# Binder design against NusG

The target is the transcription termination/antitermination protein NusG.

Target sequence: MSEAPKKRWYVVQAFSGFEGRVAQSLREHIKMHGMEELFGEVLVPTEEVVEMRAGQRRKSERKFFPGYVLVQMIMNDESWHLVRSVPRVMGFIGGTSDRPAPITDKEADAILNRLEKASEAPRPKTMFEAGEVVRVNDGPFADFNGTVEEVDYEKSRLKVSVSIFGRATPVELEFGQVEKLD

Starting binder: EKKEEEEEEEEEEELEEDKRQLKRFFVRFIEYHMKRFKKEAEEYKKVEGDEEKREEVEKKLIELIIRFIAQLEILLDLFDLFLERYEEIRKQ

A model of the two together, with the target as the first chain:
């Protein structure tokens, strides 16, 4: 009993800052090589945020996962080589070097829902950057300020250095436990 | 001499404030995790008969336990730090 192969979501690593260009080049390469039936959506996960720059408020797009492009595709030798032939693609993330693993349908649905929600209305920046100062608003360390050390977007967690008893204490927090300082 | 007395009082006040802060850490730790455990326990009851959704809640509960243990270890390390300072002050 055979079924038609299903397109799965894969994570492609691109040079930082080139995610949009890589996505566009990939779409062009798919069309140029006639492989449209092996591919589906190509997404750069972004959301619109409001930033302050030089004392002026402006809107911009921020990437949920800097350096990554999501590609819906049927994995085989031809599609694999096409993706890797795109300029500024470093390769696939996950699995082994010659057998990339797709993300789960639940992970893909979560990302797609977040993208749909973000496009409906601009929201304050929810992405965090290393070195940023945040305030903890829930949990044992509530009411403390801390400096973001690491961000794990896959698990929606961050590692924050909080000064406790005069000692920098790294603690793992969820995005919902912190808020940005103005 | 009067300067030394003021420094001892300041150290004792800081130690008492650290003690109160440590109590707040533990109280908030319990409140935070009990709230989350209760929420997931209620979700587990709501999804009775749906194997896929029950597995999702079970995974969340396991992650909550792992985070509970990790945060407890941090609080115990802070407690040890407090005890070390308490002993240093008393041995002066």
């Amino acid at each position: 009993m055979s079924e038609a192969p299903k397109k799965r979501w894969y994570v492609v690593q691109a040079f930082s800052g080139f995610e949009g260009r890589v996505a566009q080049s990939l779409r062009e390469h798919i069309k140029m090589h006639g492989m449209e039936e092996l591919f589906g959506e190509v997404l750069v996960p972004t959301e619109e945020v409001v930033e302050m720059r030089a004392g002026q408020r402006r809107k911009s797009e921020r990437k949920f996962f800097p350096g990554y492009v999501l590609v819906q595709m049927i994995m085989n030798d031809e599609s694999w080589h096409l993706v890797r032939s795109v300029p500024r693609v470093m390769g696939f993330i996950g699995g082994t070097s010659d057998r990339p693993a797709p993300i789960t349908d639940k992970e893909a649905d979560a990302i797609l829902n977040r993208l749909e929600k973000a496009s409906e209305a601009p929201r304050p920046k929810t992405m965090f950057e290393a070195g940023e100062v945040v305030r903890v608003n829930d949990g044992p360390f509530a009411d403390f300020n801390g400096t973001v050390e690491e961000v794990d977007y896959e698990k929606s967690r961050l590692k924050v250095s909080v000064s406790i008893f005069g000692r920098a204490t790294p603690v793992e927090l969820e995005f919902g436990q912190v808020e940005k300082l103005d | 001499e009067k300067k030394e007395e003021e420094e001892e009082e300041e150290e004792e006040e800081e130690l008492e404030e650290d003690k109160r802060q440590l109590k707040r850490f533990f109280v908030r730790f319990i409140e935070y995790h009990m709230k989350r455990f209760k929420k997931e326990a209620e979700e587990y009851k709501k999804v009775e008969g749906d194997e896929e959704k029950r597995e999702e809640v079970e995974k969340k509960l396991i992650e909550l336990i792992i985070r509970f243990i990790a945060q407890l270890e941090i609080l115990l390390d802070l407690f040890d730090l407090f005890l070390e300072r308490y002993e240093e002050i008393r041995k002066q």

All structures and binding effects here are computed, not measured, and reflect how a model judges each predicted interface.

## Trial 1

Problem: On the binder's first helix, Phe29 rests on target Pro140. On its second, Glu52 has no lasting partner and Leu78 lies against target Ile164 and Phe165. True or false: Phe29→Tyr + Glu52→Arg + Leu78→Glu would boost predicted affinity.

Solution: False; predicted affinity falls sharply, and the starting design remains the incumbent, the best so far. No reliable complex emerges. Putting a charge against hydrophobic side chains at 78 is a plausible cause, though no edit is isolated.

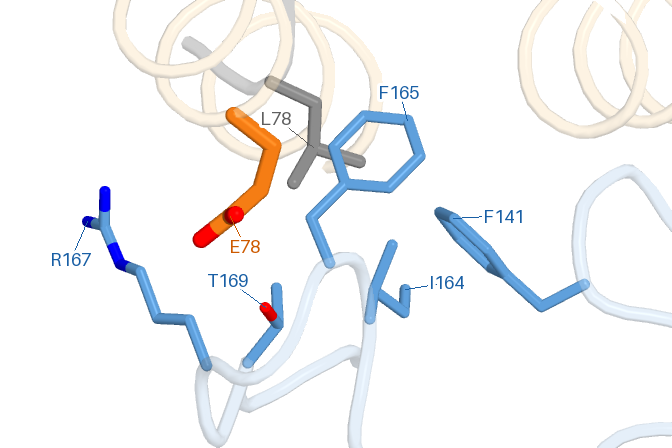
Leu78→Glu, overlaid on the earlier pose near target Ile164 and Phe165, with the old side chain gray, the new one orange and target residues blue. Throughout, dashed lines are the polar contacts of just the one model drawn; the description keeps to bonds found in a majority of the models.

## Trial 2

Problem: Binder Phe25 spans target Phe141, Phe144, Ile164 and Phe165, Leu81 meets target Arg167, and Phe82 has no regular contact. Could you say whether Phe25→Thr + Leu81→Ile + Phe82→Met is likely to hurt the interaction?

Solution: Yes, it likely hurts, so the incumbent stays. Ile81 keeps Arg167 and Met82 reaches Phe165, but Thr25 retains only Phe141. Threonine is probably too small to cover this hydrophobic patch.

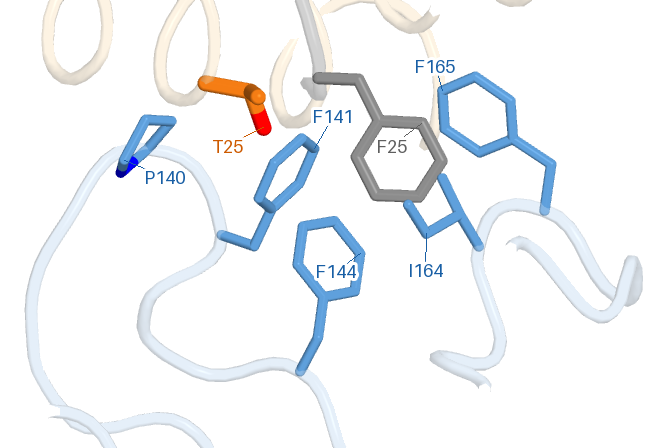
Phe25→Thr beside target Phe141, Phe144, Ile164 and Phe165.

## Trial 3

Problem: Binder Asp18 touches target Phe165, and Leu81 touches target Arg167. Binder Arg28 lies on target Pro140 and Ala142, hydrogen-bonds to the Ala142 backbone and forms a salt bridge with Asp143. Summarise the predicted consequence of Asp18→Leu + Arg28→Lys + Leu81→Glu.

Solution: Greatly reduced predicted binding, with no dependable pose; the edits are dropped. Lysine keeps the charge but may be unable to bridge backbone and carboxylate as arginine does. The other edits could also contribute.

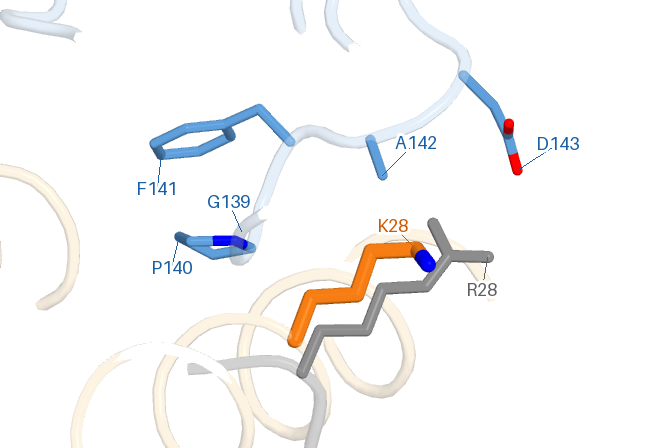
Arg28→Lys, overlaid on the earlier pose near target Pro140, Ala142 and Asp143.

## Trial 4

Problem: Binder Phe29 covers target Pro140. Binder Arg67 pairs with target Glu174 and hydrogen-bonds to Gln177, but presses against the like-charged Arg157. True or false: Phe29→Val + Arg67→Glu would raise predicted affinity.

Solution: False; predicted affinity drops steeply, and the incumbent holds. The model cannot place this binder confidently. Glu67 may trade one repulsion for another, now facing Glu174, while valine offers Pro140 less surface.

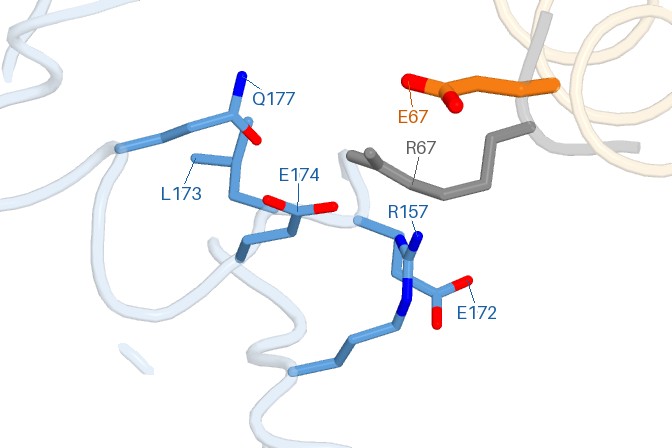
Arg67→Glu near target Arg157, Glu172, Glu174 and Gln177.

## Trial 5

Problem: Binder Asp18 meets target Phe165, Glu63 forms a salt bridge with target Arg157, and Leu75 contacts target Phe141. Would you tell me whether Asp18→Met + Glu63→Trp + Leu75→Met is likely to weaken binding?

Solution: Yes, a severe loss is predicted, and nothing is kept. Without a trustworthy pose the cause is uncertain, but tryptophan at 63 puts a bulky, neutral ring where an acid faced a positive charge.

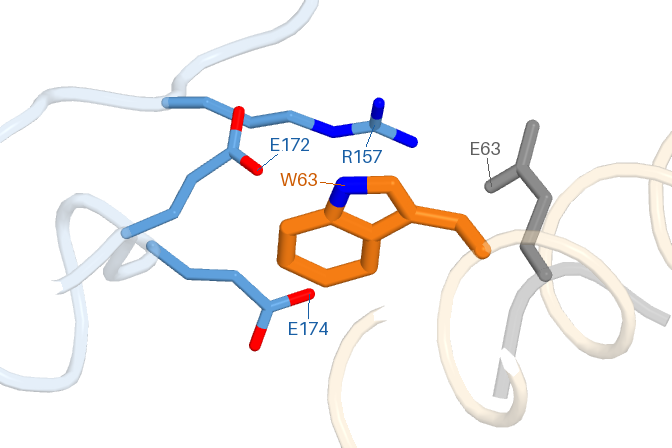
Glu63→Trp near target Arg157, Glu172 and Glu174.

## Trial 6

Problem: Binder Leu22 sits against target Phe165, and Gln71 against target Pro140. Sum up the expected effect of Leu22→Arg + Gln71→Met.

Solution: Much weaker predicted binding, so the incumbent stands. No convincing complex forms. Arg22 brings charge to a hydrophobic contact and Met71 gives up an amide capable of hydrogen bonding; either might be responsible.

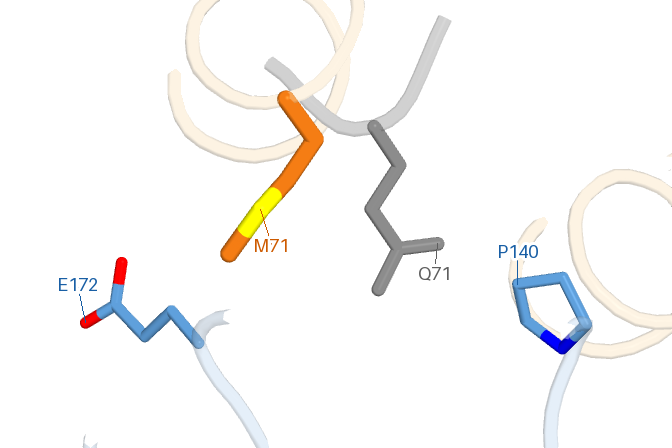
Gln71→Met, overlaid on the earlier pose near target Pro140 and Glu172.

## Trial 7

Problem: Binder Arg67 lies among target Arg157, Glu174 and Gln177, and Leu75 rests on target Phe141. True or false: Arg67→Leu + Leu75→Ile would boost predicted affinity.

Solution: True; predicted affinity rises, and this variant becomes the incumbent. Leu67 lies along target Arg157, Glu172, Leu173 and Glu174, while Ile75 touches both Pro140 and Phe141. Binder Lys35 gains a salt bridge to target Asp138, and Gln71 a hydrogen bond to the Glu172 backbone. A neutral residue at 67 may suit neighbours of mixed charge, although the two edits share the credit.

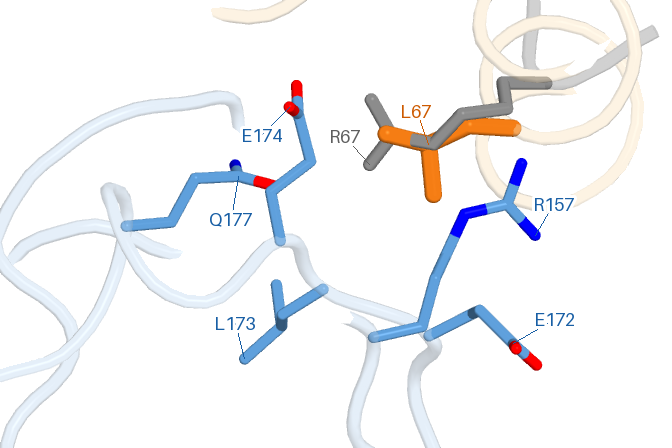
Arg67→Leu among target Arg157, Glu172, Leu173 and Glu174.

## Trial 8

Problem: Binder Glu63 now touches target Lys155 and makes a backbone hydrogen bond with Arg157, while Ile75 covers target Pro140 and Phe141. May I ask whether Glu63→Asp + Ile75→Asp is likely to harm the interaction?

Solution: Yes, it is predicted to do great harm, and both edits are discarded. The binder's placement becomes uncertain. Burying a carboxylate against rings at 75 is probably costly, and the shorter acid at 63 may lack reach.

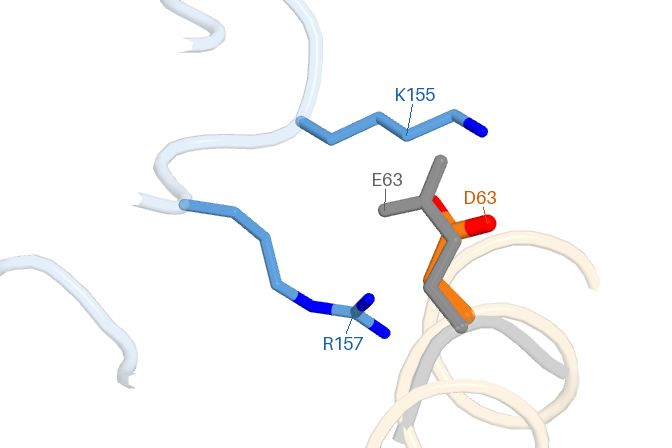
Glu63→Asp, overlaid on the earlier pose near target Lys155 and Arg157.

## Trial 9

Problem: Binder Arg24 has no consistent partner, whereas Arg36 forms a salt bridge with target Glu174. Summarise the predicted consequence of Arg24→Tyr + Arg36→Lys.

Solution: Reduced predicted binding; the incumbent stays. Lys36 preserves the salt bridge and Tyr24 grazes target Pro140, while binder Gln21 loses target Phe144 and Phe165. That loss may matter, but the contacts do not reveal which edit causes it.

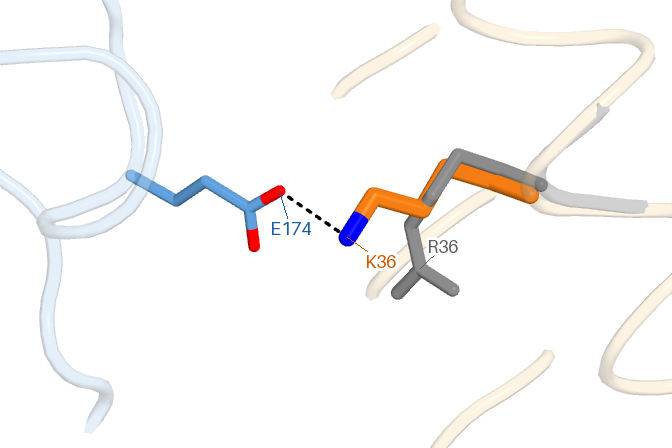
Arg36→Lys beside target Glu174, with the old binder overlaid on the new pose.

## Trial 10

Problem: Binder Arg24 makes no sustained contact, and Leu78 fits against target Ile164 and Phe165. True or false: Arg24→Tyr + Leu78→Phe would strengthen predicted binding.

Solution: False; predicted affinity goes far down, and neither edit survives. Tyr24 finds no partner. Phe78 adds target Thr169, but binder Ile75 loses Pro140 and Phe141. Since Tyr24 also appears in the milder setback of Trial 9, the extra damage may come from the larger ring prying its helix away.

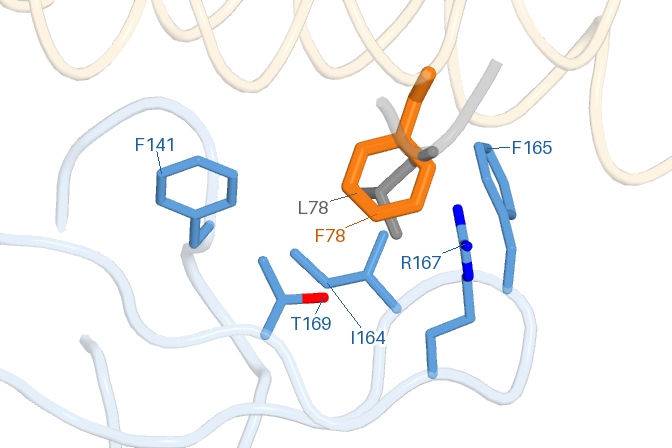
Leu78→Phe near target Phe141, Ile164, Phe165 and Thr169.

## Trial 11

Problem: Binder Arg36 pairs with target Glu174. Binder Gln71 touches target Pro140 and hydrogen-bonds to Gln177 and the Glu172 backbone. Could you let me know whether Arg36→His + Gln71→Met is likely to hurt?

Solution: Yes, it likely hurts badly, leaving the incumbent in place. No credible pose is found. Methionine cannot replace the amide's hydrogen bonds, and histidine is short and mostly uncharged, so both polar links are probably lost.

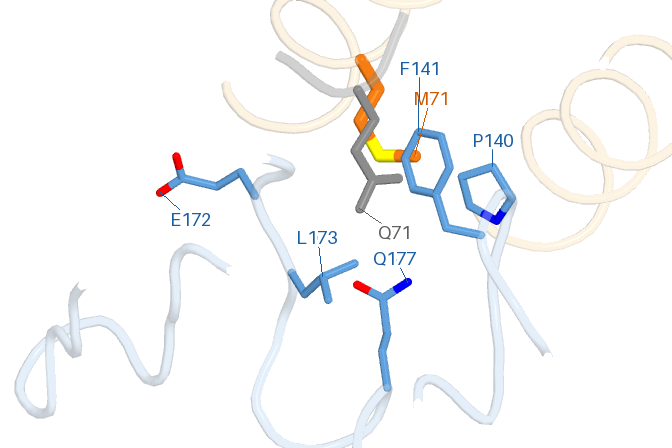
Gln71→Met, overlaid on the earlier pose near target Pro140, Glu172 and Gln177.

## Trial 12

Problem: Binder Phe25 contacts target Phe141, Phe144 and Ile164, while Ile74 contacts target Phe141 and Val171. Outline the expected effect of Phe25→Val + Ile74→Phe.

Solution: Greatly reduced predicted binding, so the variant is set aside. Val25 loses Ile164, Phe74 adds Ile164 and Thr169, and the binder shifts, breaking the link between its Lys35 and target Asp138. Moving bulk from one helix to the other seems to unsettle the fit.

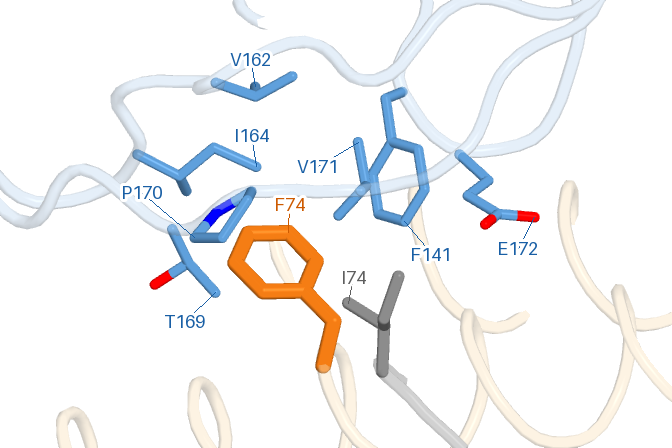
Ile74→Phe near target Phe141, Ile164, Thr169 and Val171.

## Trial 13

Problem: Binder Asp18 lies against target Phe165, and Ala70 only brushes target Glu172. True or false: Asp18→Gln + Ala70→Ile would boost predicted affinity.

Solution: True; predicted affinity goes up, giving a new incumbent. Gln18 keeps Phe165, and Ile70 settles against Glu172. Removing a charge beside an aromatic ring and filling the space left by alanine could both help, and this trial cannot separate them.

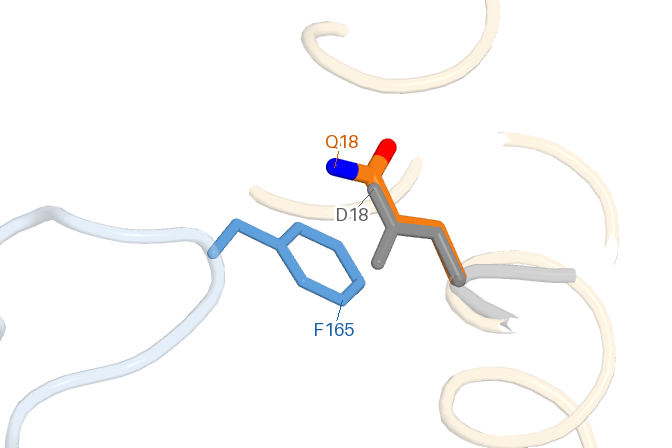
Asp18→Gln beside target Phe165, with the old binder overlaid on the new pose.

## Trial 14

Problem: Binder Lys53 has no stable contact, and Leu67 rests on target Glu172 and Glu174. Would you say whether Lys53→His + Leu67→Ile is likely to impair binding?

Solution: Yes, weaker binding is predicted, and the incumbent remains. His53 also lacks a partner and Ile67 keeps both glutamates, though binder Glu63 slips off target Lys155. Isoleucine's branching may fit less well, but the contacts explain little.

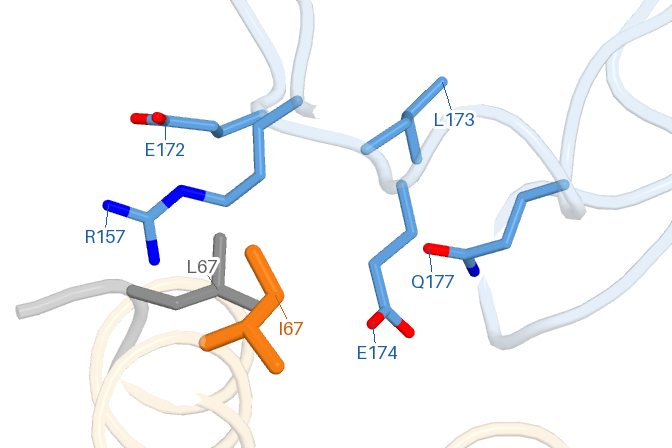
Leu67→Ile near target Arg157, Glu172 and Glu174.

## Trial 15

Problem: Binder Gln18 meets target Phe165, and Arg36 holds its salt bridge to target Glu174. Summarise the predicted consequence of Gln18→Glu + Arg36→Tyr.

Solution: Sharply reduced predicted binding; neither edit is carried forward. Glu18 still touches Phe165, but Tyr36 merely skims target Asp138. Losing the Glu174 bridge and returning a charge to the aromatic contact are both plausible costs.

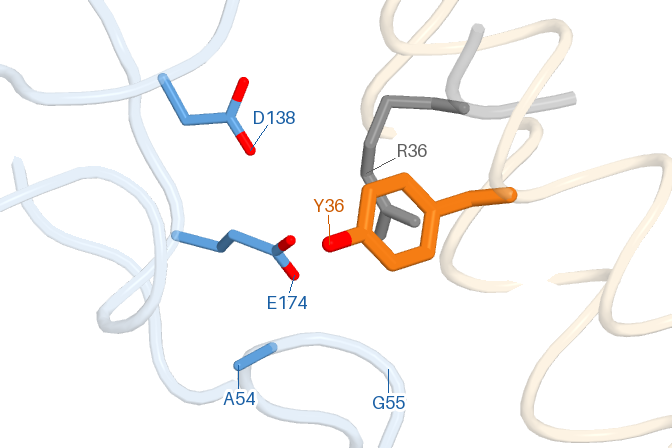
Arg36→Tyr near target Asp138 and Glu174.

## Trial 16

Problem: Binder Gln18 touches target Phe165, while Arg28 engages target Pro140, Ala142 and Asp143. True or false: Gln18→Asn + Arg28→Gly would improve predicted affinity.

Solution: False; predicted affinity falls a long way, and the incumbent holds. Asn18 retains Phe165, but Gly28 scarcely reaches target Gly139 and Pro140. The missing hydrogen bond and salt bridge are the likeliest cause, and glycine may also loosen the helix.

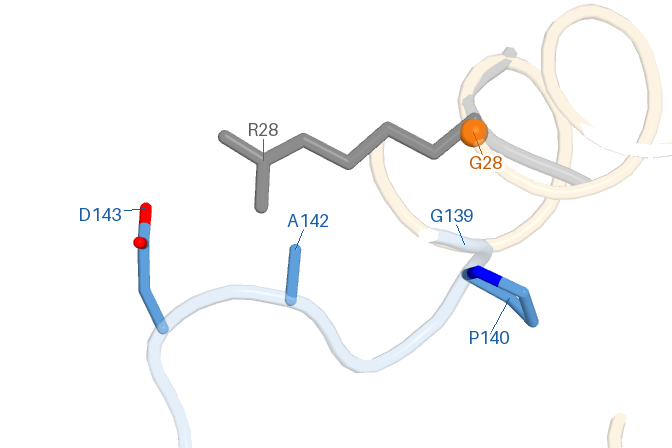
Arg28→Gly near target Gly139, Pro140, Ala142 and Asp143.

## Trial 17

Problem: Binder Arg28 and Arg36 form salt bridges with target Asp143 and Glu174, respectively. Could you tell me whether Arg28→Thr + Arg36→His is likely to hurt the interaction?

Solution: Yes, a large loss is predicted, and the edits are dropped. The model settles on no reliable arrangement. Both replacements probably lack the length and charge to hold the target's acids.

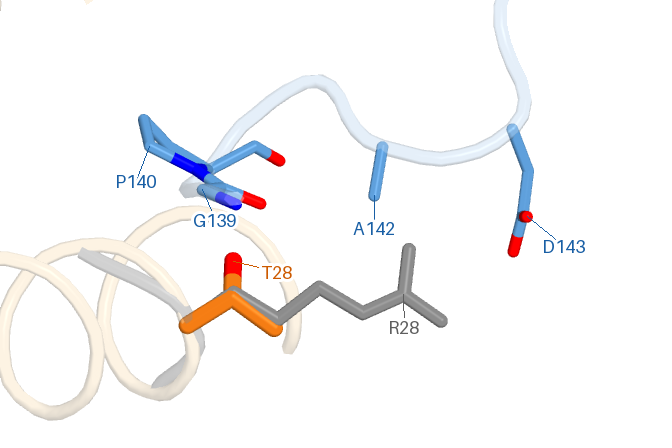
Arg28→Thr, overlaid on the earlier pose near target Pro140, Ala142 and Asp143.

## Trial 18

Problem: Binder Phe29 rests on target Pro140, Ile66 grazes target Arg157, and Ile74 contacts target Phe141 and Val171. Sum up the expected effect of Phe29→Trp + Ile66→Glu + Ile74→Thr.

Solution: Enhanced predicted binding, and this variant becomes the incumbent. Trp29 stays on Pro140, Glu66 forms a salt bridge with target Lys155, and Thr74 keeps Phe141 but releases Val171. Binder Glu63 trades its salt bridge with Arg157 for a backbone hydrogen bond. The new charge pair and broader ring may both help, but no edit is tested alone.

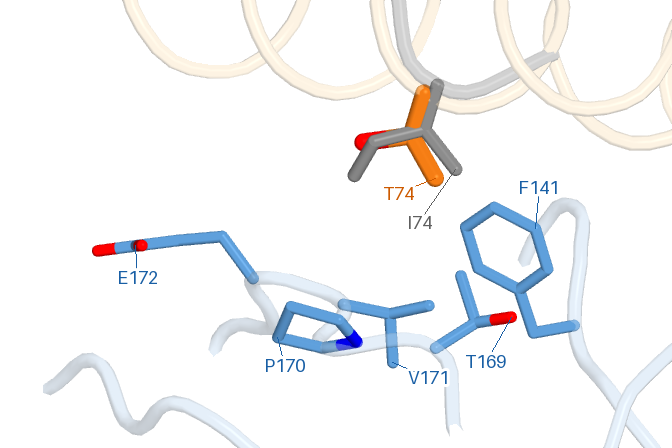
Ile74→Thr near target Phe141, Thr169 and Val171.

## The final design

The best design combines the edits of Trials 7, 13 and 18. It is predicted to bind far better than the start, with a confidently modelled interface.

Final binder: EKKEEEEEEEEEEELEEQKRQLKRFFVRWIEYHMKRFKKEAEEYKKVEGDEEKREEVEKKLIELIELFIIQLETILDLFDLFLERYEEIRKQ

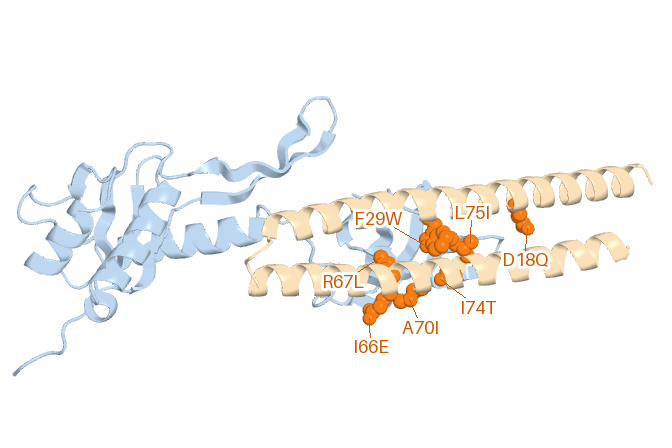
The final complex, with the target pale blue, the binder pale orange and side chains that differ from the start as orange spheres.

## What this target wants

Because every trial combines edits, these preferences are inferences. The predictions favor hydrophobic coverage of target Pro140, Phe141, Phe144, Ile164 and Phe165. The binder supplies it with large aromatics at 25 and 29, leucines at 22 and 78, and isoleucine at 75. Neutral Gln18 and compact Thr74 sit at the margins, and Leu67 and Ile70 lie along the target strand around Glu172.

Around this core, the predictions favor matched polar partners: binder Arg28 for target Asp143 and the Ala142 backbone, Lys35 for Asp138, Arg36 for Glu174, and Gln71 for the Glu172 backbone. Glutamates at binder 63 and 66 face the basic patch of target Lys155 and Arg157.

The predictions argue against charges at binder 22, 67, 75 and 78, small side chains at 25, and phenylalanine at 74 or 78. They also discourage replacing Arg28, Arg36 or Gln71, since every variant that does so is predicted to bind less well, even when lysine preserves the charge.